Engineer: The target is a bacterial helix-turn-helix domain protein: MKAARLETSPRLQRVLDYLSDGREHSTLDIVVGASVCAVNSCIAELRANGYHITCRREGDVWLYRLVARAEAA

The starting binder is an antibody Fv: VH: EVKLLESGGGLVKPGGSLKLSCTASGIIISYYGMSWVRQIPEKRLEWVASIYPDGDTKYPDSVAGRFTISRDNVRNILYLQMSSLRSEDTALYYCARLGTFKYWGQGTLVTVSS VL: DIVMTQAAFSNPVTLGTSASISCRSTKSLLSSSISTFFYWYLQKPGQSPQLLIYQLSIRASGVPNRFSSSGSGTDFTLRISRVEAEDVGVYYCAQNDQGSYTFGGGTKLEIK

Backbone model:
């Protein structure tokens, strides 16, 4: 997958900014709060830019959280 | 264009109470976290309250139990209820969008003095 | 609480030269990429603070590339190349530890 560079991608910067409270956010929260359509792609591209974003499921809802990078195993 | 406008500051005696308001436009505050940050006249910035989109709140120990952040999502207004005020609470109080603090208001001055 | 420490004044600089502003934390912010929660703000005279840098090194929209930020463990530096008159103000570092924010005391940039 080709990931956009964070430095030149306003949509990735909006998602990173929105997740910068360190709290869990649903897919819909990110759509509304960061004004993006393709949340899964934005998350994948942010991970490719080196950001650690956890994901867990609660019922039918996916929850994402920007965290400190995992230490190398 | 996002605009945040604080109001409700004034002179109050120690032990008194005051409620600050922040009217927001260009941003729906229920979709974002919001915070209050104060600036002591000598330049120091201090975070004093946050409310998250889900309604959860957080405070530093310096104000916990004395300050309450709340919001009216219909009117798009953020509040800070302050009680048991002390002289060290004297500051310019800003509302800001929680996270990176990308957006700030102009501040409302609270003076706690005998 | 994590304490952020800054000198109150930078060395005065000549317009067009480089300036550096230092910030130190009492706890390492980079051991697990905590740098994602490190910020720089500028407060120009008579204005509210404005975001310059977030996630340690990402410039906010509209911030010129002559501003850059780096850090290692407990030591962080904002660099300003080719200082301009409008860069005058107080620079604050800040960190966010799981929703608990602390700010440095601010460093005033002065022009000779």
């Amino acid at each position: 997958m080709k990931a956009a560079r964070l430095e030149t991608s306003p949509r990735l910067q909006r998602v990173l900014d929105y997740l910068s409270d360190g709290r869990e956010h649903s897919t819909l929260d990110i759509v509304v709060g960061a004004s993006v359509c393709a949340v899964n792609s934005c998350i994948a591209e942010l991970r490719a830019n080196g950001y650690h974003i956890t994901c867990r499921r609660e019922g039918d809802v996916w929850l994402y959280r920007l965290v400190a990078r995992a230490e190398a195993a | 264009e996002v605009k945040l406008l604080e109001s409700g500051g004034g002179l109050v005696k120690p032990g008194g109470s005051l409620k600050l308001s922040c009217t927001a436009s260009g941003i729906i505050i229920s979709y974002y976290g919001m915070s209050w940050v104060r600036q002591i006249p000598e330049k120091r910035l201090e975070w004093v309250a946050s409310i998250y989109p889900d309604g959860d709140t957080k405070y530093p120990d310096s104000v916990a139990g004395r300050f309450t952040i709340s919001r009216d999502n219909v009117r798009n207004i953020l509040y800070l209820q302050m009680s048991s005020l002390r002289s060290e609470d004297t500051a310019l109080y800003y509302c800001a969008r929680l996270g990176t603090f990308k957006y700030w208001g102009q501040g409302t001055l609270v003076t706690v003095s005998s | 609480d994590i304490v952020m420490t800054q000198a109150a004044f930078s060395n005065p600089v000549t317009l067009g030269t480089s300036a550096s502003i230092s910030c130190r934390s009492t706890k390492s912010l980079l051991s697990s990429s905590i740098s994602t929660f490190f910020y720089w703000y500028l407060q120009k005279p008579g204005q509210s603070p404005q975001l310059l840098i977030y996630q340690l090194s990402i410039r906010a929209s509209g911030v010129p590339n002559r501003f850059s930020s780096s850090g290692s463990g407990t030591d962080f530096t904002l660099r300003i190349s080719r200082v301009e008159a409008e860069d005058v103000g107080v620079y604050y570092c800040a960190q966010n530890d799981q929703g608990s924010y602390t700010f440095g005391g601010g460093t005033k940039l002065e022009i000779k």

How does it sit?

Analyst: All structures and outcomes here are computed, not measured. Numbering runs sequentially along each chain. Heavy Y31 and Y32 cover target Y18, V32 and G33. Heavy Y52 rests against target R23, which forms salt bridges with heavy D54 and D56, while heavy R97 and T100 hold target D17. Light F37 lies over target S20, G22 and L66, and light Y54 and Q55 meet target L16.

Engineer: The first trial pairs heavy Y52F in CDR-H2 with heavy G99A in CDR-H3. What happens?

Analyst: Predicted binding is essentially unchanged, so neither replacement is kept. Phenylalanine meets target R23 as tyrosine does, suggesting the hydroxyl is dispensable. Alanine's methyl adds contact with target S20 and D21, without evident net benefit.

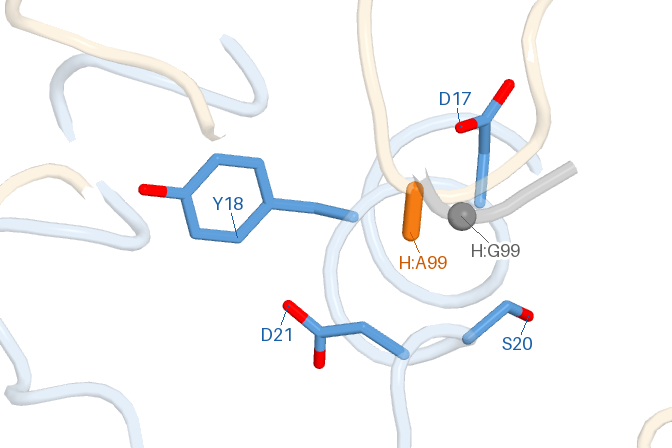
Heavy G99A near target D17, Y18, S20 and D21, with the old side chain gray, the new one orange and target residues blue. Dashes in these pictures mark polar contacts in a single prediction; some don't hold up in repeat predictions, and the text doesn't count them.

Engineer: What about heavy Y32F in CDR-H1 with light Y54Q in the framework?

Analyst: This pair is predicted to stabilize the complex and carries forward. Heavy F32 stays against target Y18 and G33 but loses the hydrogen bond to G33's backbone. Light Q54 only grazes target L16, where tyrosine packed. Heavy Y52 gains contact with target D21, but these changes don't clearly explain the improvement.

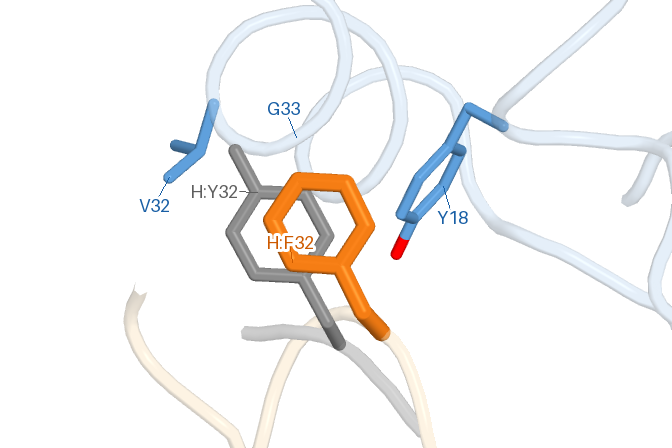
Heavy Y32F beside target Y18, V32 and G33.

Engineer: And heavy D54W in CDR-H2 with light S57E in CDR-L2?

Analyst: Predicted binding is greatly reduced, and the pair is dropped. No reliable pose emerges. Tryptophan cannot reproduce aspartate's salt bridge to target R23, a plausible cause, though the serine that hydrogen-bonded to target R69 is also gone.

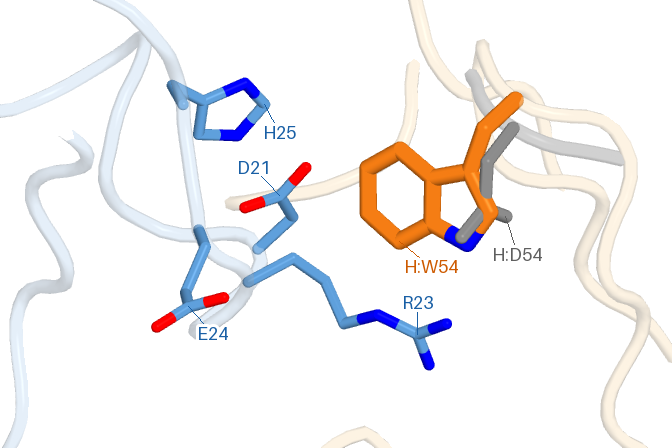
Heavy D54W, overlaid on the earlier pose, near target D21, R23, E24 and H25.

Engineer: How do heavy P53Q in CDR-H2 and light S100P in CDR-L3 fare?

Analyst: This variant is more likely to bind, by the model, and becomes the best design so far. Heavy 53 goes from brushing target D21 to brushing Y18, H25 and D29, and heavy Y52 loses its D21 contact. Light 100 has no stable contact either way. Moving prolines may alter loop shape, but the contacts offer no explanation.

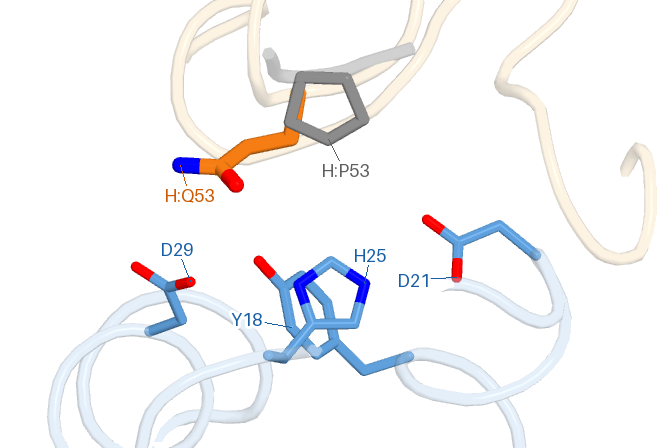
Heavy P53Q near target Y18, D21, H25 and D29.

Engineer: Next is heavy Y52W with light Y39L in CDR-L1.

Analyst: They are predicted to destabilize the complex and are set aside. Tryptophan retains contact with target R23, while leucine loses tyrosine's faint touch on target S20. Heavy Q53 gains hydrogen bonds to target Y18, H25 and D29, but heavy T100 stops packing against target D17. Extra hydrogen bonds need not mean a better design.

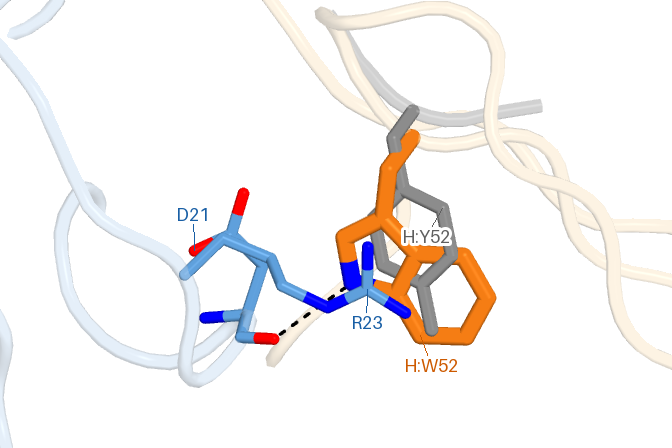
Heavy Y52W beside target D21 and R23.

Engineer: What of heavy F32M with light I34D in CDR-L1?

Analyst: Predicted binding is reduced, so neither stays. Methionine still meets target Y18 and G33, and light 34 keeps touching target Y51, adding a backbone hydrogen bond. Trading a rigid ring for a flexible chain may be costly, as may partly burying a charge.

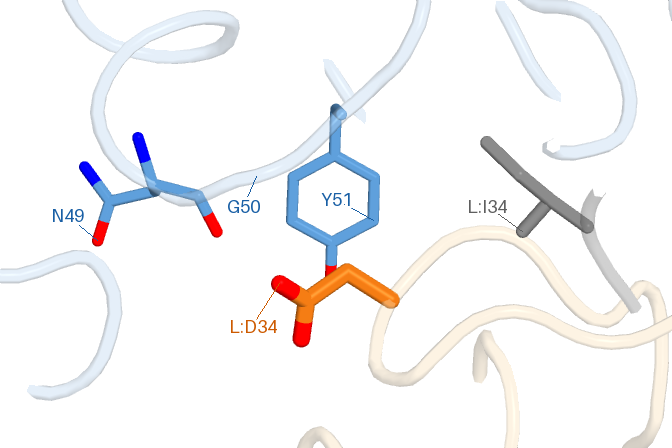
Light I34D near target N49, G50 and Y51, with the old binder overlaid on the new pose.

Engineer: And heavy Y52R with light L30P in CDR-L1?

Analyst: By the model, this variant is far less likely to bind, and it is discarded. Its placement is uncertain. Arginine would put a positive charge where a ring met target R23, while proline replaces a leucine touching target E71 and might distort the loop.

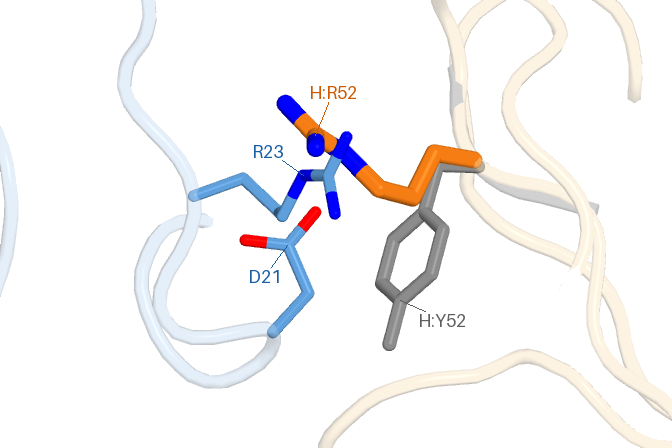
Heavy Y52R, overlaid on the earlier pose, near target D21 and R23.

Engineer: What does heavy Y31N in CDR-H1 do alongside light Q54F?

Analyst: Predicted binding is about the same, and the best design so far stands. Like tyrosine, heavy N31 touches target V32 and keeps the backbone hydrogen bond to Y18. Light F54 turns glancing contacts with target L16 and D17 into packing, but light Q55 loses its hydrogen bond to target S20, perhaps offsetting that.

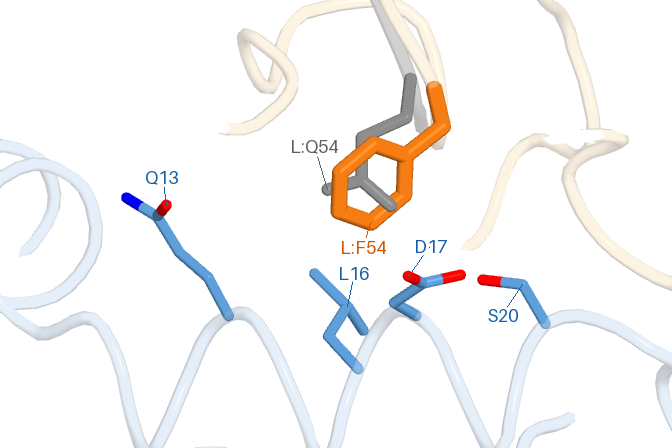
Light Q54F beside target Q13, L16, D17 and S20.

Engineer: How about heavy T100S in CDR-H3 with light I34H?

Analyst: The complex is predicted to be about as stable, so neither is adopted. Serine keeps the hydrogen bond to target D17 but, lacking threonine's methyl, loses the packing. Histidine retains target Y51, adds G50 and hydrogen-bonds to N49's backbone. Gains and losses may cancel.

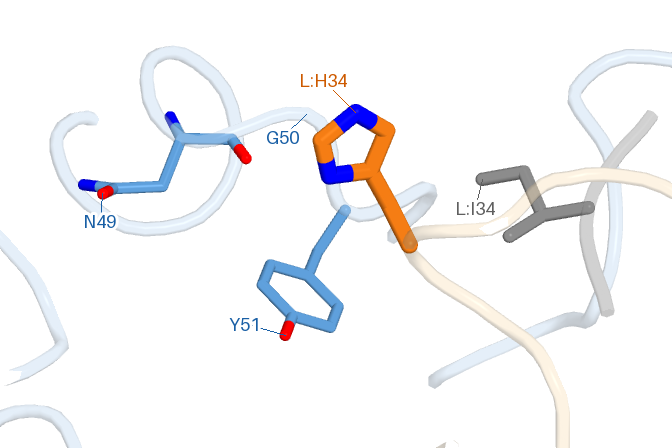
Light I34H near target N49, G50 and Y51, with the old binder overlaid on the new pose.

Engineer: Then heavy F32S with heavy K102Q in CDR-H3?

Analyst: Predicted binding falls sharply, and both are dropped. Serine hardly reaches target Y18 and leaves G33, whereas glutamine packs against target D17, which lysine only skimmed. Losing the ring is a likely cause, although removing a positive charge near that aspartate could contribute.

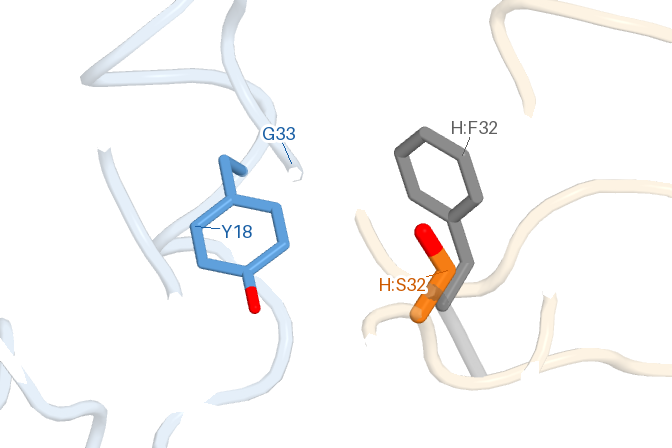
Heavy F32S beside target Y18 and G33.

Engineer: What follows from light S31R and I34N, both in CDR-L1?

Analyst: The variant is about as likely to bind, by the model, and is not retained. Asparagine keeps target Y51 and adds hydrogen bonds to the backbone at N49 and G50. Arginine reaches target A68, unlike serine, but sits near positively charged R69. That repulsion, or light F37 losing target G22, may offset the gains.

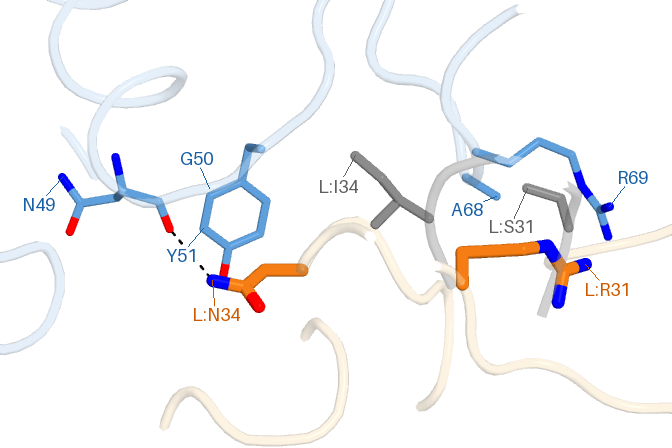
Light I34N and S31R near target N49, G50, Y51, A68 and R69, with the old binder overlaid on the new pose.

Engineer: And light S32N in CDR-L1 together with light Q54F?

Analyst: Predicted binding is improved, making this the best design so far. Light F54 again packs against target L16 and D17, and this time light Q55 keeps its hydrogen bond. Light 32 makes no lasting contact before or after, yet light S35 gains a hydrogen bond to target V67's backbone and light D97 a salt bridge to target R69. Asparagine may act indirectly, but neither replacement is tested alone.

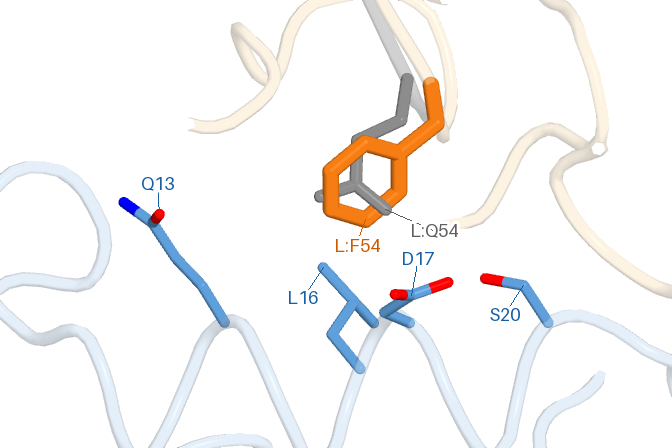
Light Q54F near target Q13, L16, D17 and S20.

Engineer: What about heavy D56K in CDR-H2 with heavy G99N?

Analyst: They are predicted to destabilize the complex severely and are rejected. There is no dependable pose. Lysine would turn a salt bridge with target R23 into repulsion, and asparagine might crowd target S20 and D21, which glycine only brushes.

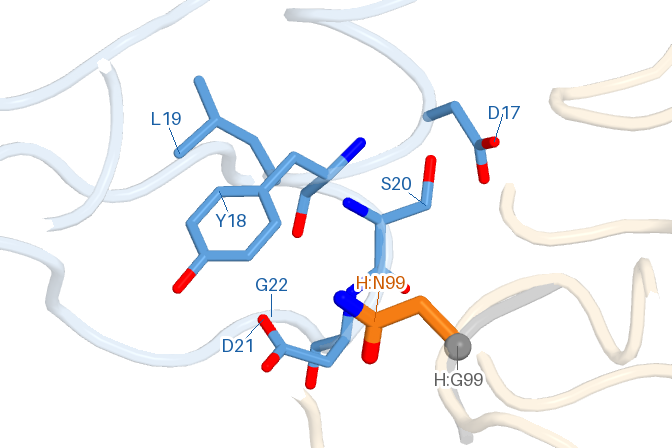
Heavy G99N, overlaid on the earlier pose, near target D17 through G22.

Engineer: How does heavy Y31Q fare with light Q98W in CDR-L3?

Analyst: Predicted binding is roughly unchanged, so neither carries forward. Heavy Q31 preserves the contacts with target Y18 and V32, again suggesting a tolerant position. Tryptophan lies against target R69, which glutamine scarcely reached, but light Q55's hydrogen bond to target S20 disappears.

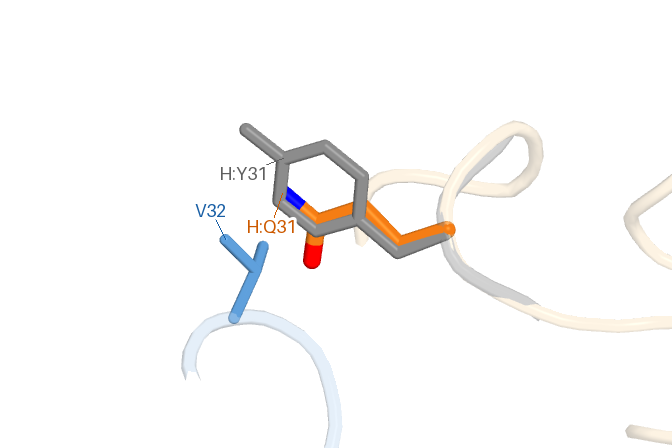
Heavy Y31Q beside target V32.

Engineer: And heavy Q53K with light D97L in CDR-L3?

Analyst: The model makes this variant less likely to bind, and it is dropped. Lysine turns a faint contact with target D29 into a salt bridge, while leucine gives up the bridge to target R69 and merely grazes A68. The lost bridge may matter more than the new one.

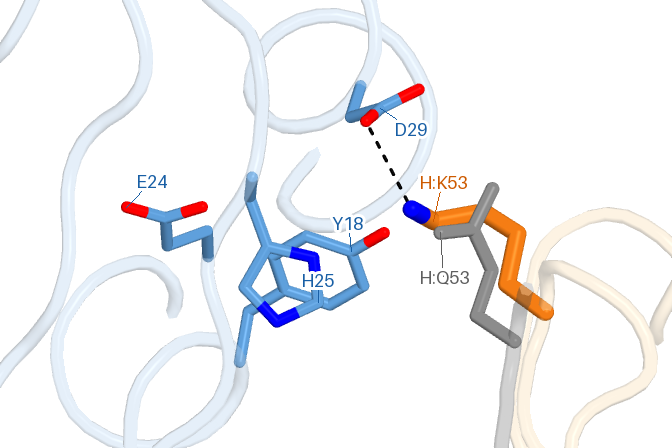
Heavy Q53K near target Y18, E24, H25 and D29.

Engineer: Which design is best overall?

Analyst: The one carrying heavy Y32F and P53Q with light S32N, Y54F and S100P: VH: EVKLLESGGGLVKPGGSLKLSCTASGIIISYFGMSWVRQIPEKRLEWVASIYQDGDTKYPDSVAGRFTISRDNVRNILYLQMSSLRSEDTALYYCARLGTFKYWGQGTLVTVSS VL: DIVMTQAAFSNPVTLGTSASISCRSTKSLLSNSISTFFYWYLQKPGQSPQLLIFQLSIRASGVPNRFSSSGSGTDFTLRISRVEAEDVGVYYCAQNDQGPYTFGGGTKLEIK

Its predicted binding is greatly improved over the start, and its interface is modelled with confidence.

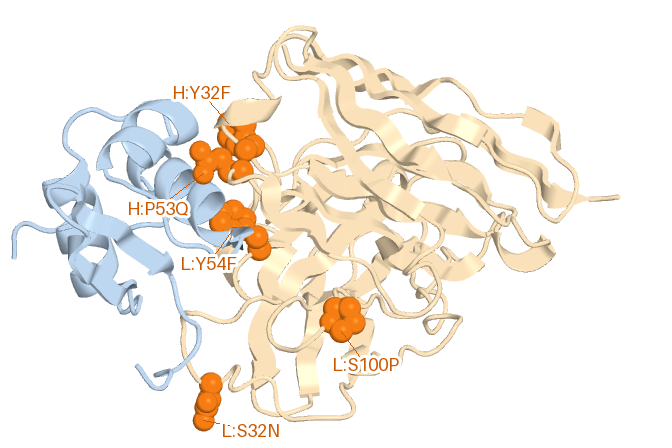
The final complex, with the target pale blue, the binder pale orange and side chains differing from the start as orange spheres.

Engineer: What does this target want from a binder?

Analyst: The predictions favor complementary charges: acidic heavy D54 and D56 at target R23, light D97 at target R69, and basic heavy R97 at target D17, supported by a hydroxyl at heavy 100. They favor aromatic rings at heavy 32 against target Y18 and G33, heavy 52 against target R23, light 54 against target L16, and light 37 across target S20, G22 and L66. Heavy 31 appears tolerant.

Because replacements come in pairs, individual preferences remain inferences. The predictions argue against shrinking heavy 32, putting positive charge beside target R23, or trading established salt bridges for hydrophobic side chains.